The target is UPF0102 protein DEU29_10843 from Idiomarinaceae.

Target sequence: MSKKAKGNRGEERAAAFLVENGLRIAARNFRIDGGEIDIVATSPAMFIFVEVKFRSEGSYIDALERISPAQTARIRFTAQHYLLQHGLNQHQLRLRFDVITITGPNADLYWLKDAF

Starting minibinder sequence: MPRTIEFPDLEELLEIAREAEGVDWREVARELGLPPRIGDRLAEARQVVKGSDPDVRYIEESERRIVRRRLRYLLAALIEYYEKRR

The predicted pose of the binder on its target:
């Protein structure tokens, strides 16, 4: 239960941070059979699919390393379904895949643009 | 204070990795306080660059993404390593 509560706080911080940086939040916790995307954000010409990693210990480098190739493939697969579900053609859009890590005792936030 | 890192494309990552020739990646990981397995992965990523540089333009996009992902570790580790030495 505290793990779910911590995850919700981390995603809220990440979403708020993205809005502060000029992005619009189009969806949160988008799920299909086979994958989930924590945050879908947009700017006028781009869809940005964000994985949020929350770790109480360690550096953002360790958090980034723990994102497996299988997980990145699932996120990309899920992003394709998101676009199809909303009637969008991925070949006519700019797509980016970002990671936000929130790490350490001070909950330091790193925004890793184009991270996979 | 939030920090933003934008990862460059594969060709730029390869150039950065070549310029980091001679780096002891296991020592870098140790000095950064990272688990030993990350030092091993950094050393493996450097080895991939050394072994496949001539062919990168002719590999499939899915393989390009894998190589690019591995080289991101190198860049992140270098940034933190030089920040620590200030």
């Amino acid at each position: 239960m505290s793990k779910k509560a911590k995850g919700n706080r981390g995603e809220e911080r990440a979403a708020a941070f993205l809005v502060e940086n000029g992005l619009r939040i189009a969806a949160r916790n988008f799920r299909i059979d086979g994958g989930e995307i924590d945050i879908v954000a947009t700017s006028p010409a781009m869809f940005i699919f964000v994985e949020v990693k929350f770790r109480s210990e360690g550096s953002y480098i360790d958090a980034l390393e723990r994102i497996s190739p299988a997980q990145t493939a699932r996120i990309r697969f899920t992003a394709q379904h998101y676009l199809l579900q909303h009637g969008l053609n991925q070949h006519q859009l700019r797509l980016r895949f970002d990671v936000i890590t929130i790490t350490g005792p001070n909950a330091d936030l790193y925004w890793l643009k184009d991270a996979f | 204070m939030p920090r933003t890192i934008e990862f460059p494309d594969l060709e730029e990552l390869l150039e950065i990795a070549r310029e980091a020739e001679g780096v002891d990646w296991r020592e870098v990981a140790r000095e950064l306080g990272l688990p030993p397995r990350i030092g091993d992965r950094l050393a493996e990523a450097r080895q991939v660059v050394k072994g496949s540089d001539p062919d990168v333009r002719y590999i499939e996009e899915s393989e390009r993404r894998i190589v690019r992902r591995r080289l991101r570790y190198l860049l992140a580790a270098l940034i933190e390593y030089y920040e620590k030495r200030r």

Every structure and binding outcome here is a computed prediction, plausible but not measured.

## Round 1: R3E

R3E is evaluated against the starting design, the first parent, and the predicted effect on binding is strongly unfavorable. R3, in the binder's strand, forms backbone hydrogen bonds with target L109 and W111 and rests against Y110. The variant has no reliable docked position. Glutamate offers the same backbone groups, so the loss probably reflects its shorter side chain or reversed charge.

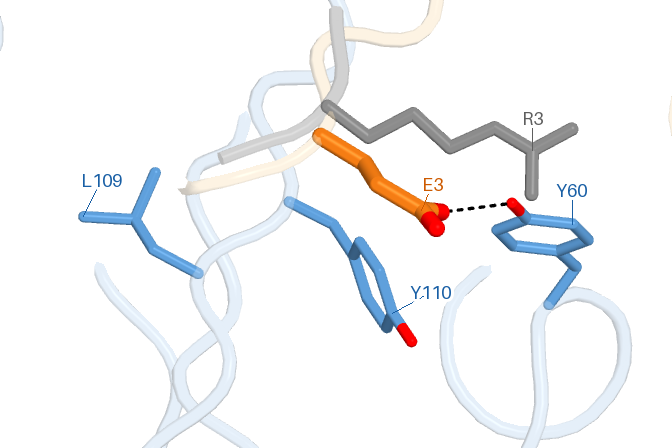
R3E near target Y60, L109 and Y110, with the old side chain gray, the new one orange and target residues blue. These views use one predicted model apiece and draw its polar contacts as dashes; the text counts only contacts that most of the models share.

## Round 2: E6R

Predicted affinity after E6R stands far below the parent's. E6, farther along the binder's strand, lies against target K113, and with arginine the model cannot settle on a complex. Placing a positive charge beside that lysine plausibly turns attraction into repulsion.

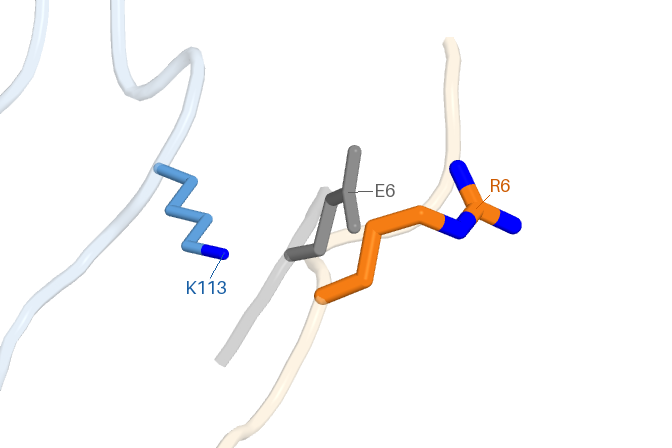
E6R beside target K113, with the variant overlaid on the parent's pose.

## Round 3: A77L

In this model, A77L appears to leave the binder worse at binding the target. A77, in binder helix 4, only grazes target I61. The leucine variant's placement is uncertain, which may mean that there is too little room here for a larger side chain.

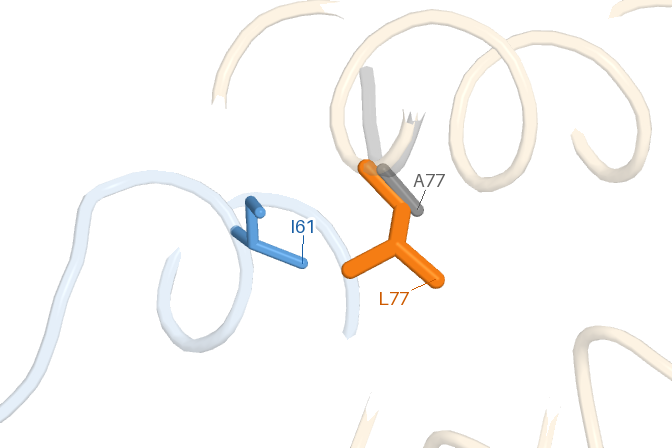
A77L beside target I61.

## Round 4: E80V

For E80V, the computed call is worse. E80, in binder helix 4, hydrogen-bonds to target Y60 and packs against Y60 and I61. Valine is shorter and its side chain cannot hydrogen-bond, either of which could explain why the variant does not dock convincingly.

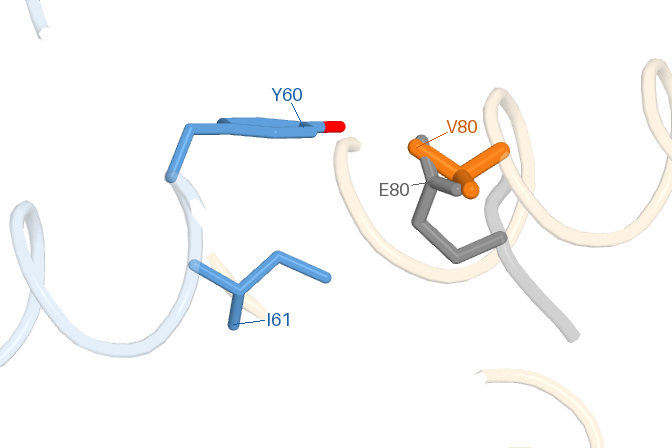
E80V with target Y60 and I61.

## Round 5: R68N

Following R68N, the binder is expected to hold the target much less tightly. R68 reaches from binder helix 4 to form a salt bridge with target D114. No dependable complex emerges with asparagine, which presumably lacks both the charge and the length for that pairing.

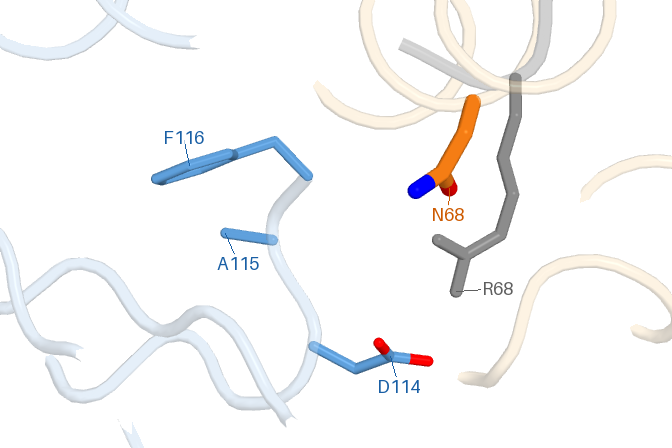
R68N near target D114, A115 and F116.

## Round 6: I5W

The modelled binding outlook for I5W is strongly negative. Binder I5 pairs its backbone with target W111 and K113 while its side chain nestles against Y60 and L112. Tryptophan leaves the binding mode unresolved. Although hydrophobic, its ring is probably too bulky to fit while the strands stay paired.

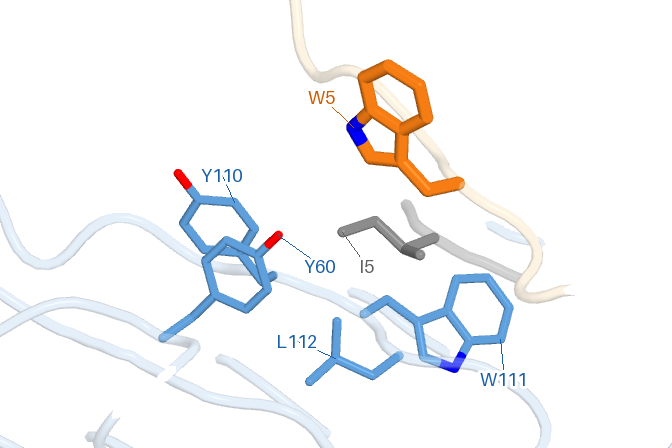
I5W overlaid on the parent's pose, among target Y60, Y110, W111 and L112.

## Round 7: I5D

I5D is assessed for binding, and the prediction is strongly unfavorable. Isoleucine's strand pairing and its contacts with target Y60 and L112 give way to an uncertain pose. Aspartate would put a charge against nonpolar surface. Together with I5W, this suggests that the site selects for both size and hydrophobicity.

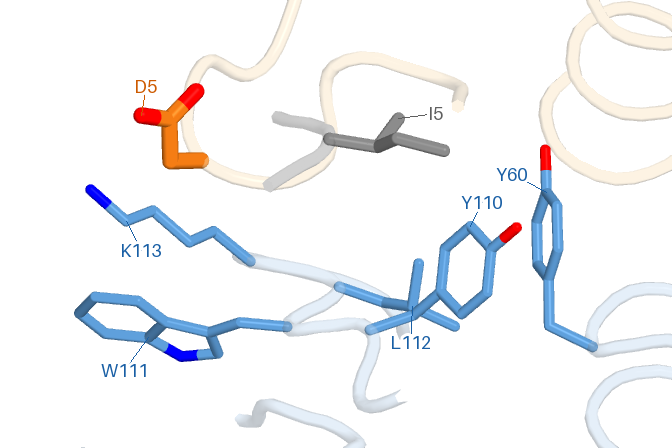
I5D overlaid on the parent's pose, near target Y60 and Y110 through K113.

## Round 8: E80I

Computed affinity after E80I falls below the parent's. Isoleucine might seem a match for target Y60 and I61, which binder E80 touches, yet the variant cannot be placed reliably. Added hydrophobic surface apparently does not make up for the hydrogen bond to Y60.

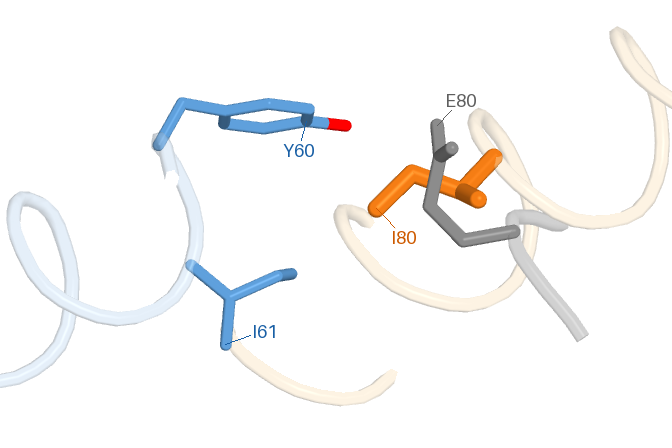
E80I with target Y60 and I61.

## Round 9: R41V

In the model, R41V appears to weaken binding. R41, in binder helix 3, lies along target E65 and forms a salt bridge with it. The valine variant has no clear bound arrangement, probably because a short, neutral side chain cannot engage that carboxylate.

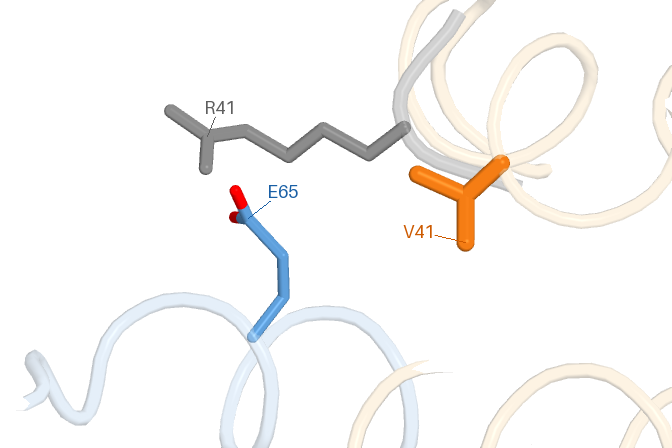
R41V beside target E65.

## Round 10: E80N

The predicted verdict on E80N is worse. Binder E80 hydrogen-bonds to target Y60, and asparagine could in principle do likewise, but its complex is poorly defined. With valine and isoleucine also losing, the position seems to need glutamate's reach, its charge or both.

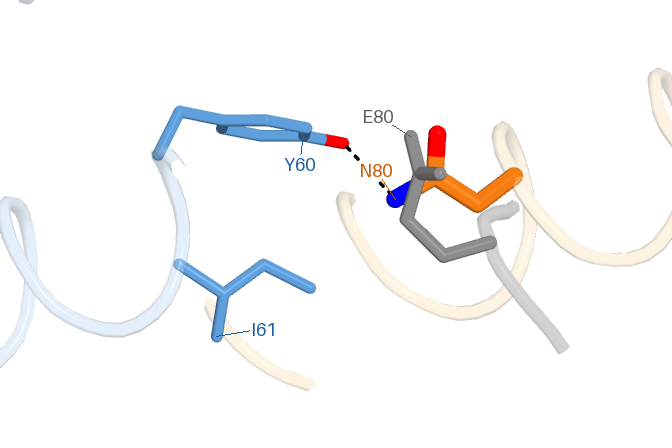
E80N with target Y60 and I61.

## Round 11: Y73N

After Y73N, the binder is predicted to bind far less tightly. Y73, in binder helix 4, covers target L64 and E65 and hydrogen-bonds to the E65 backbone. The variant yields no trustworthy pose. Asparagine is likely too small to replace the ring's packing or reach the same backbone.

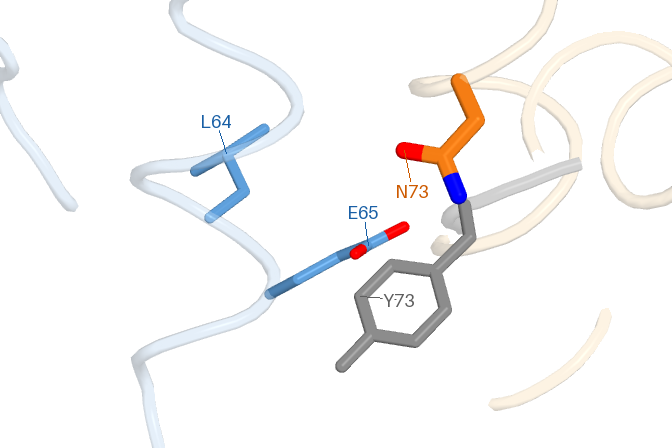
Y73N near target L64 and E65.

## Round 12: I38K

The computed binding outlook for I38K is negative. I38, in binder helix 3, sits against target D62 and E65. Lysine looks complementary to these acids, but docking becomes uncertain. Isoleucine's compact, nonpolar shape may matter more here than an opposite charge.

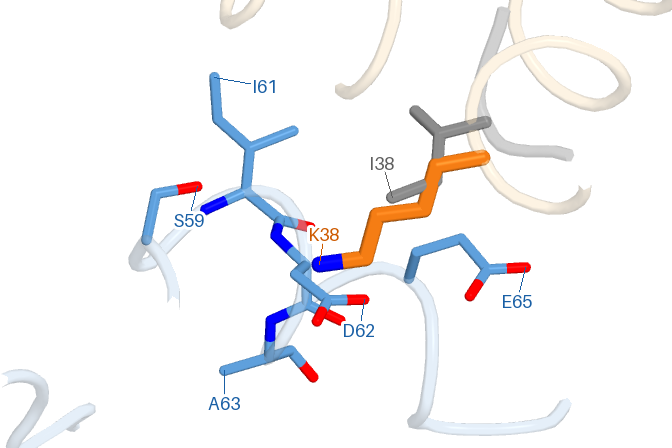
I38K overlaid on the parent's pose, near target I61, D62 and E65.

## Round 13: A76L

When A76L is evaluated, the predicted effect on binding is strongly favorable. Alanine at this position in binder helix 4 touches target Y60 and I61, and leucine keeps the same partners. The larger side chain probably fills the space against this hydrophobic patch more completely. A76L is carried forward, and this variant replaces the starting design as parent.

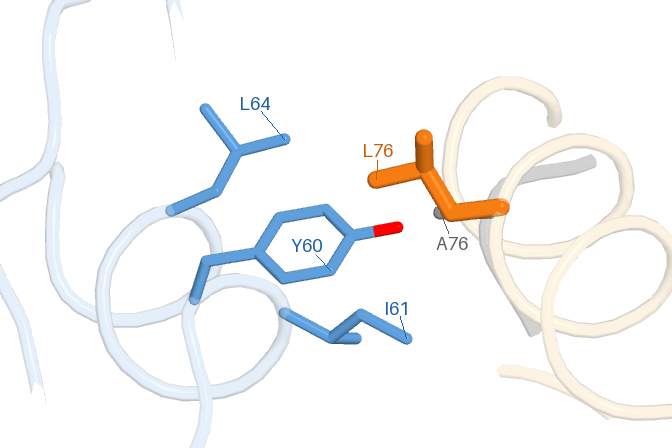
A76L with target Y60, I61 and L64.

## Round 14: E6Q

Modelled affinity after E6Q stands far below the new parent's. Glutamine in the binder's strand rests on target K113 just as glutamate does, so the contacts do not explain the drop. Since the edit keeps the size and removes the charge, it suggests, as E6R does, that a negative charge near K113 matters.

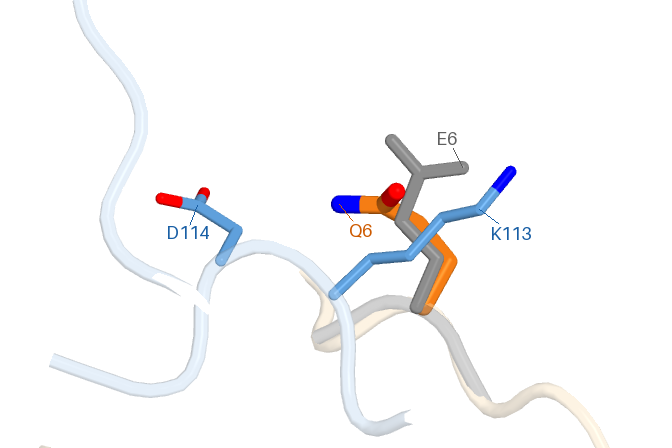
E6Q near target K113 and D114.

## Round 15: R65Q

As modelled, R65Q leaves the binder worse at binding. R65, in binder helix 4, packs against target R76 despite their like charges. Glutamine removes that charge pairing but hardly reaches R76, and binder R68 loses a hydrogen bond that it makes to the target D114 backbone in the parent. These losses seem to outweigh any relief from repulsion.

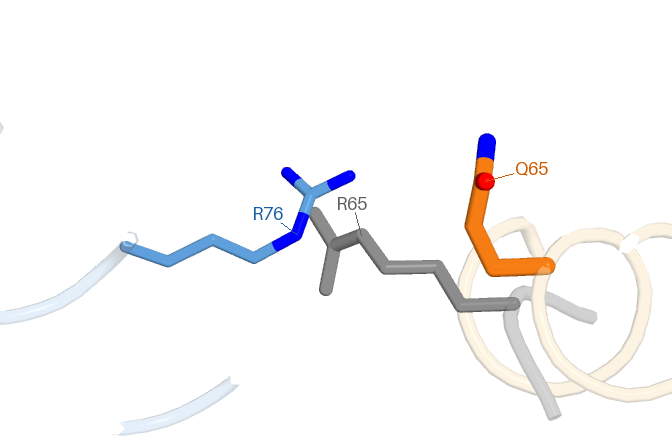
R65Q beside target R76.

## Round 16: P35S

For P35S, the computed call is better. P35, in a binder loop, simply leans on target D62, whereas serine hydrogen-bonds to it through both backbone and side chain. Proline has neither an amide hydrogen nor a hydroxyl, so these new bonds plausibly explain the gain. Nearby, binder I38 gains packing against target I61 and D62, while binder R37 gains packing against E65 and loses its salt bridge to D62. P35S joins A76L in the parent.

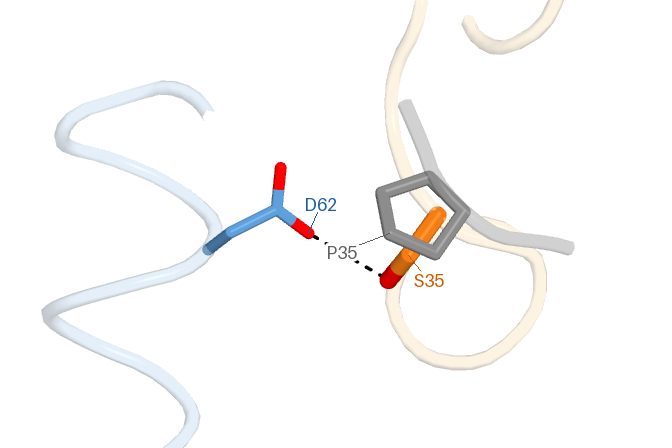
P35S beside target D62.

## Round 17: G39V

Following G39V, the binder is expected to bind more tightly. Neither glycine nor valine at this position in binder helix 3 makes lasting contact with the target, and binder L34 loses its packing against target I61, so the contacts do not account for the gain. Replacing a flexible glycine may steady the helix. G39V is kept alongside A76L and P35S.

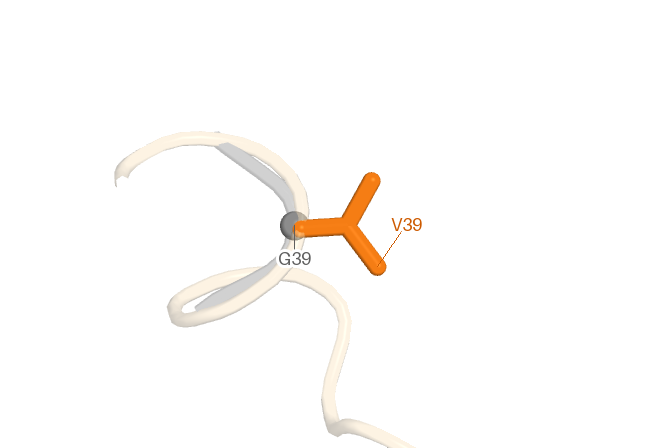
G39V, with no target residue close enough to be drawn.

## Round 18: R69H

The predicted binding outlook for R69H is negative. R69, in binder helix 4, hydrogen-bonds to the backbone of target I67 and lies against target P69. Histidine only brushes those residues, probably because it is too short to span the gap. The parent keeps its arginine.

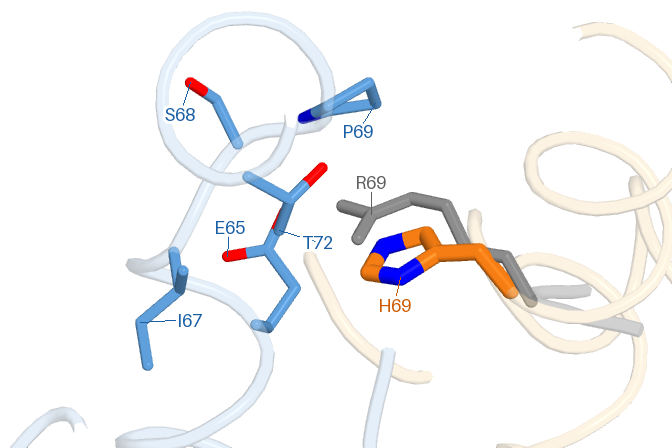
R69H near target I67, S68 and P69.

## The final design and the target's preferences

The best design carries P35S, G39V and A76L, and is predicted to bind far better than the starting design, with a confidently modelled interface.

Final sequence: MPRTIEFPDLEELLEIAREAEGVDWREVARELGLSPRIVDRLAEARQVVKGSDPDVRYIEESERRIVRRRLRYLLLALIEYYEKRR

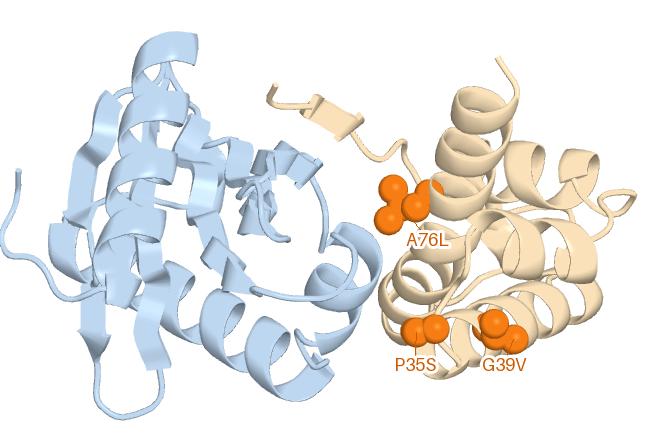
The final complex, with the target pale blue, the binder pale orange and the side chains from P35S, G39V and A76L as orange spheres.

The predictions favor a binder whose residues 3 to 7 pair, backbone to backbone, with the target strand from L109 to K113. Side chains matter greatly here too: keep arginine at 3, a medium-sized hydrophobic residue such as isoleucine at 5, and a negative charge at 6.

Along binder helix 4, they favor leucine at 76 against target Y60 and I61, the largest single gain, flanked by the ring of Y73 and the hydrogen-bonding glutamate at 80. Position 77 does better as alanine than as leucine. Long arginines at binder positions 65, 68 and 69 reach target R76, D114 and the I67 backbone, respectively.

Around binder helix 3, facing target D62 and E65, they favor a hydrogen-bond donor such as serine at 35, nonpolar isoleucine at 38 and a salt-bridging arginine at 41. Valine is preferred to glycine at 39, probably for an indirect reason.

The predictions argue against shortening those arginines, putting bulk or negative charge at binder position 5, or replacing the glutamates at 6 and 80. They also caution against judging by charge alone, since both adding lysine near target acids and removing an arginine beside a target arginine lower the computed affinity.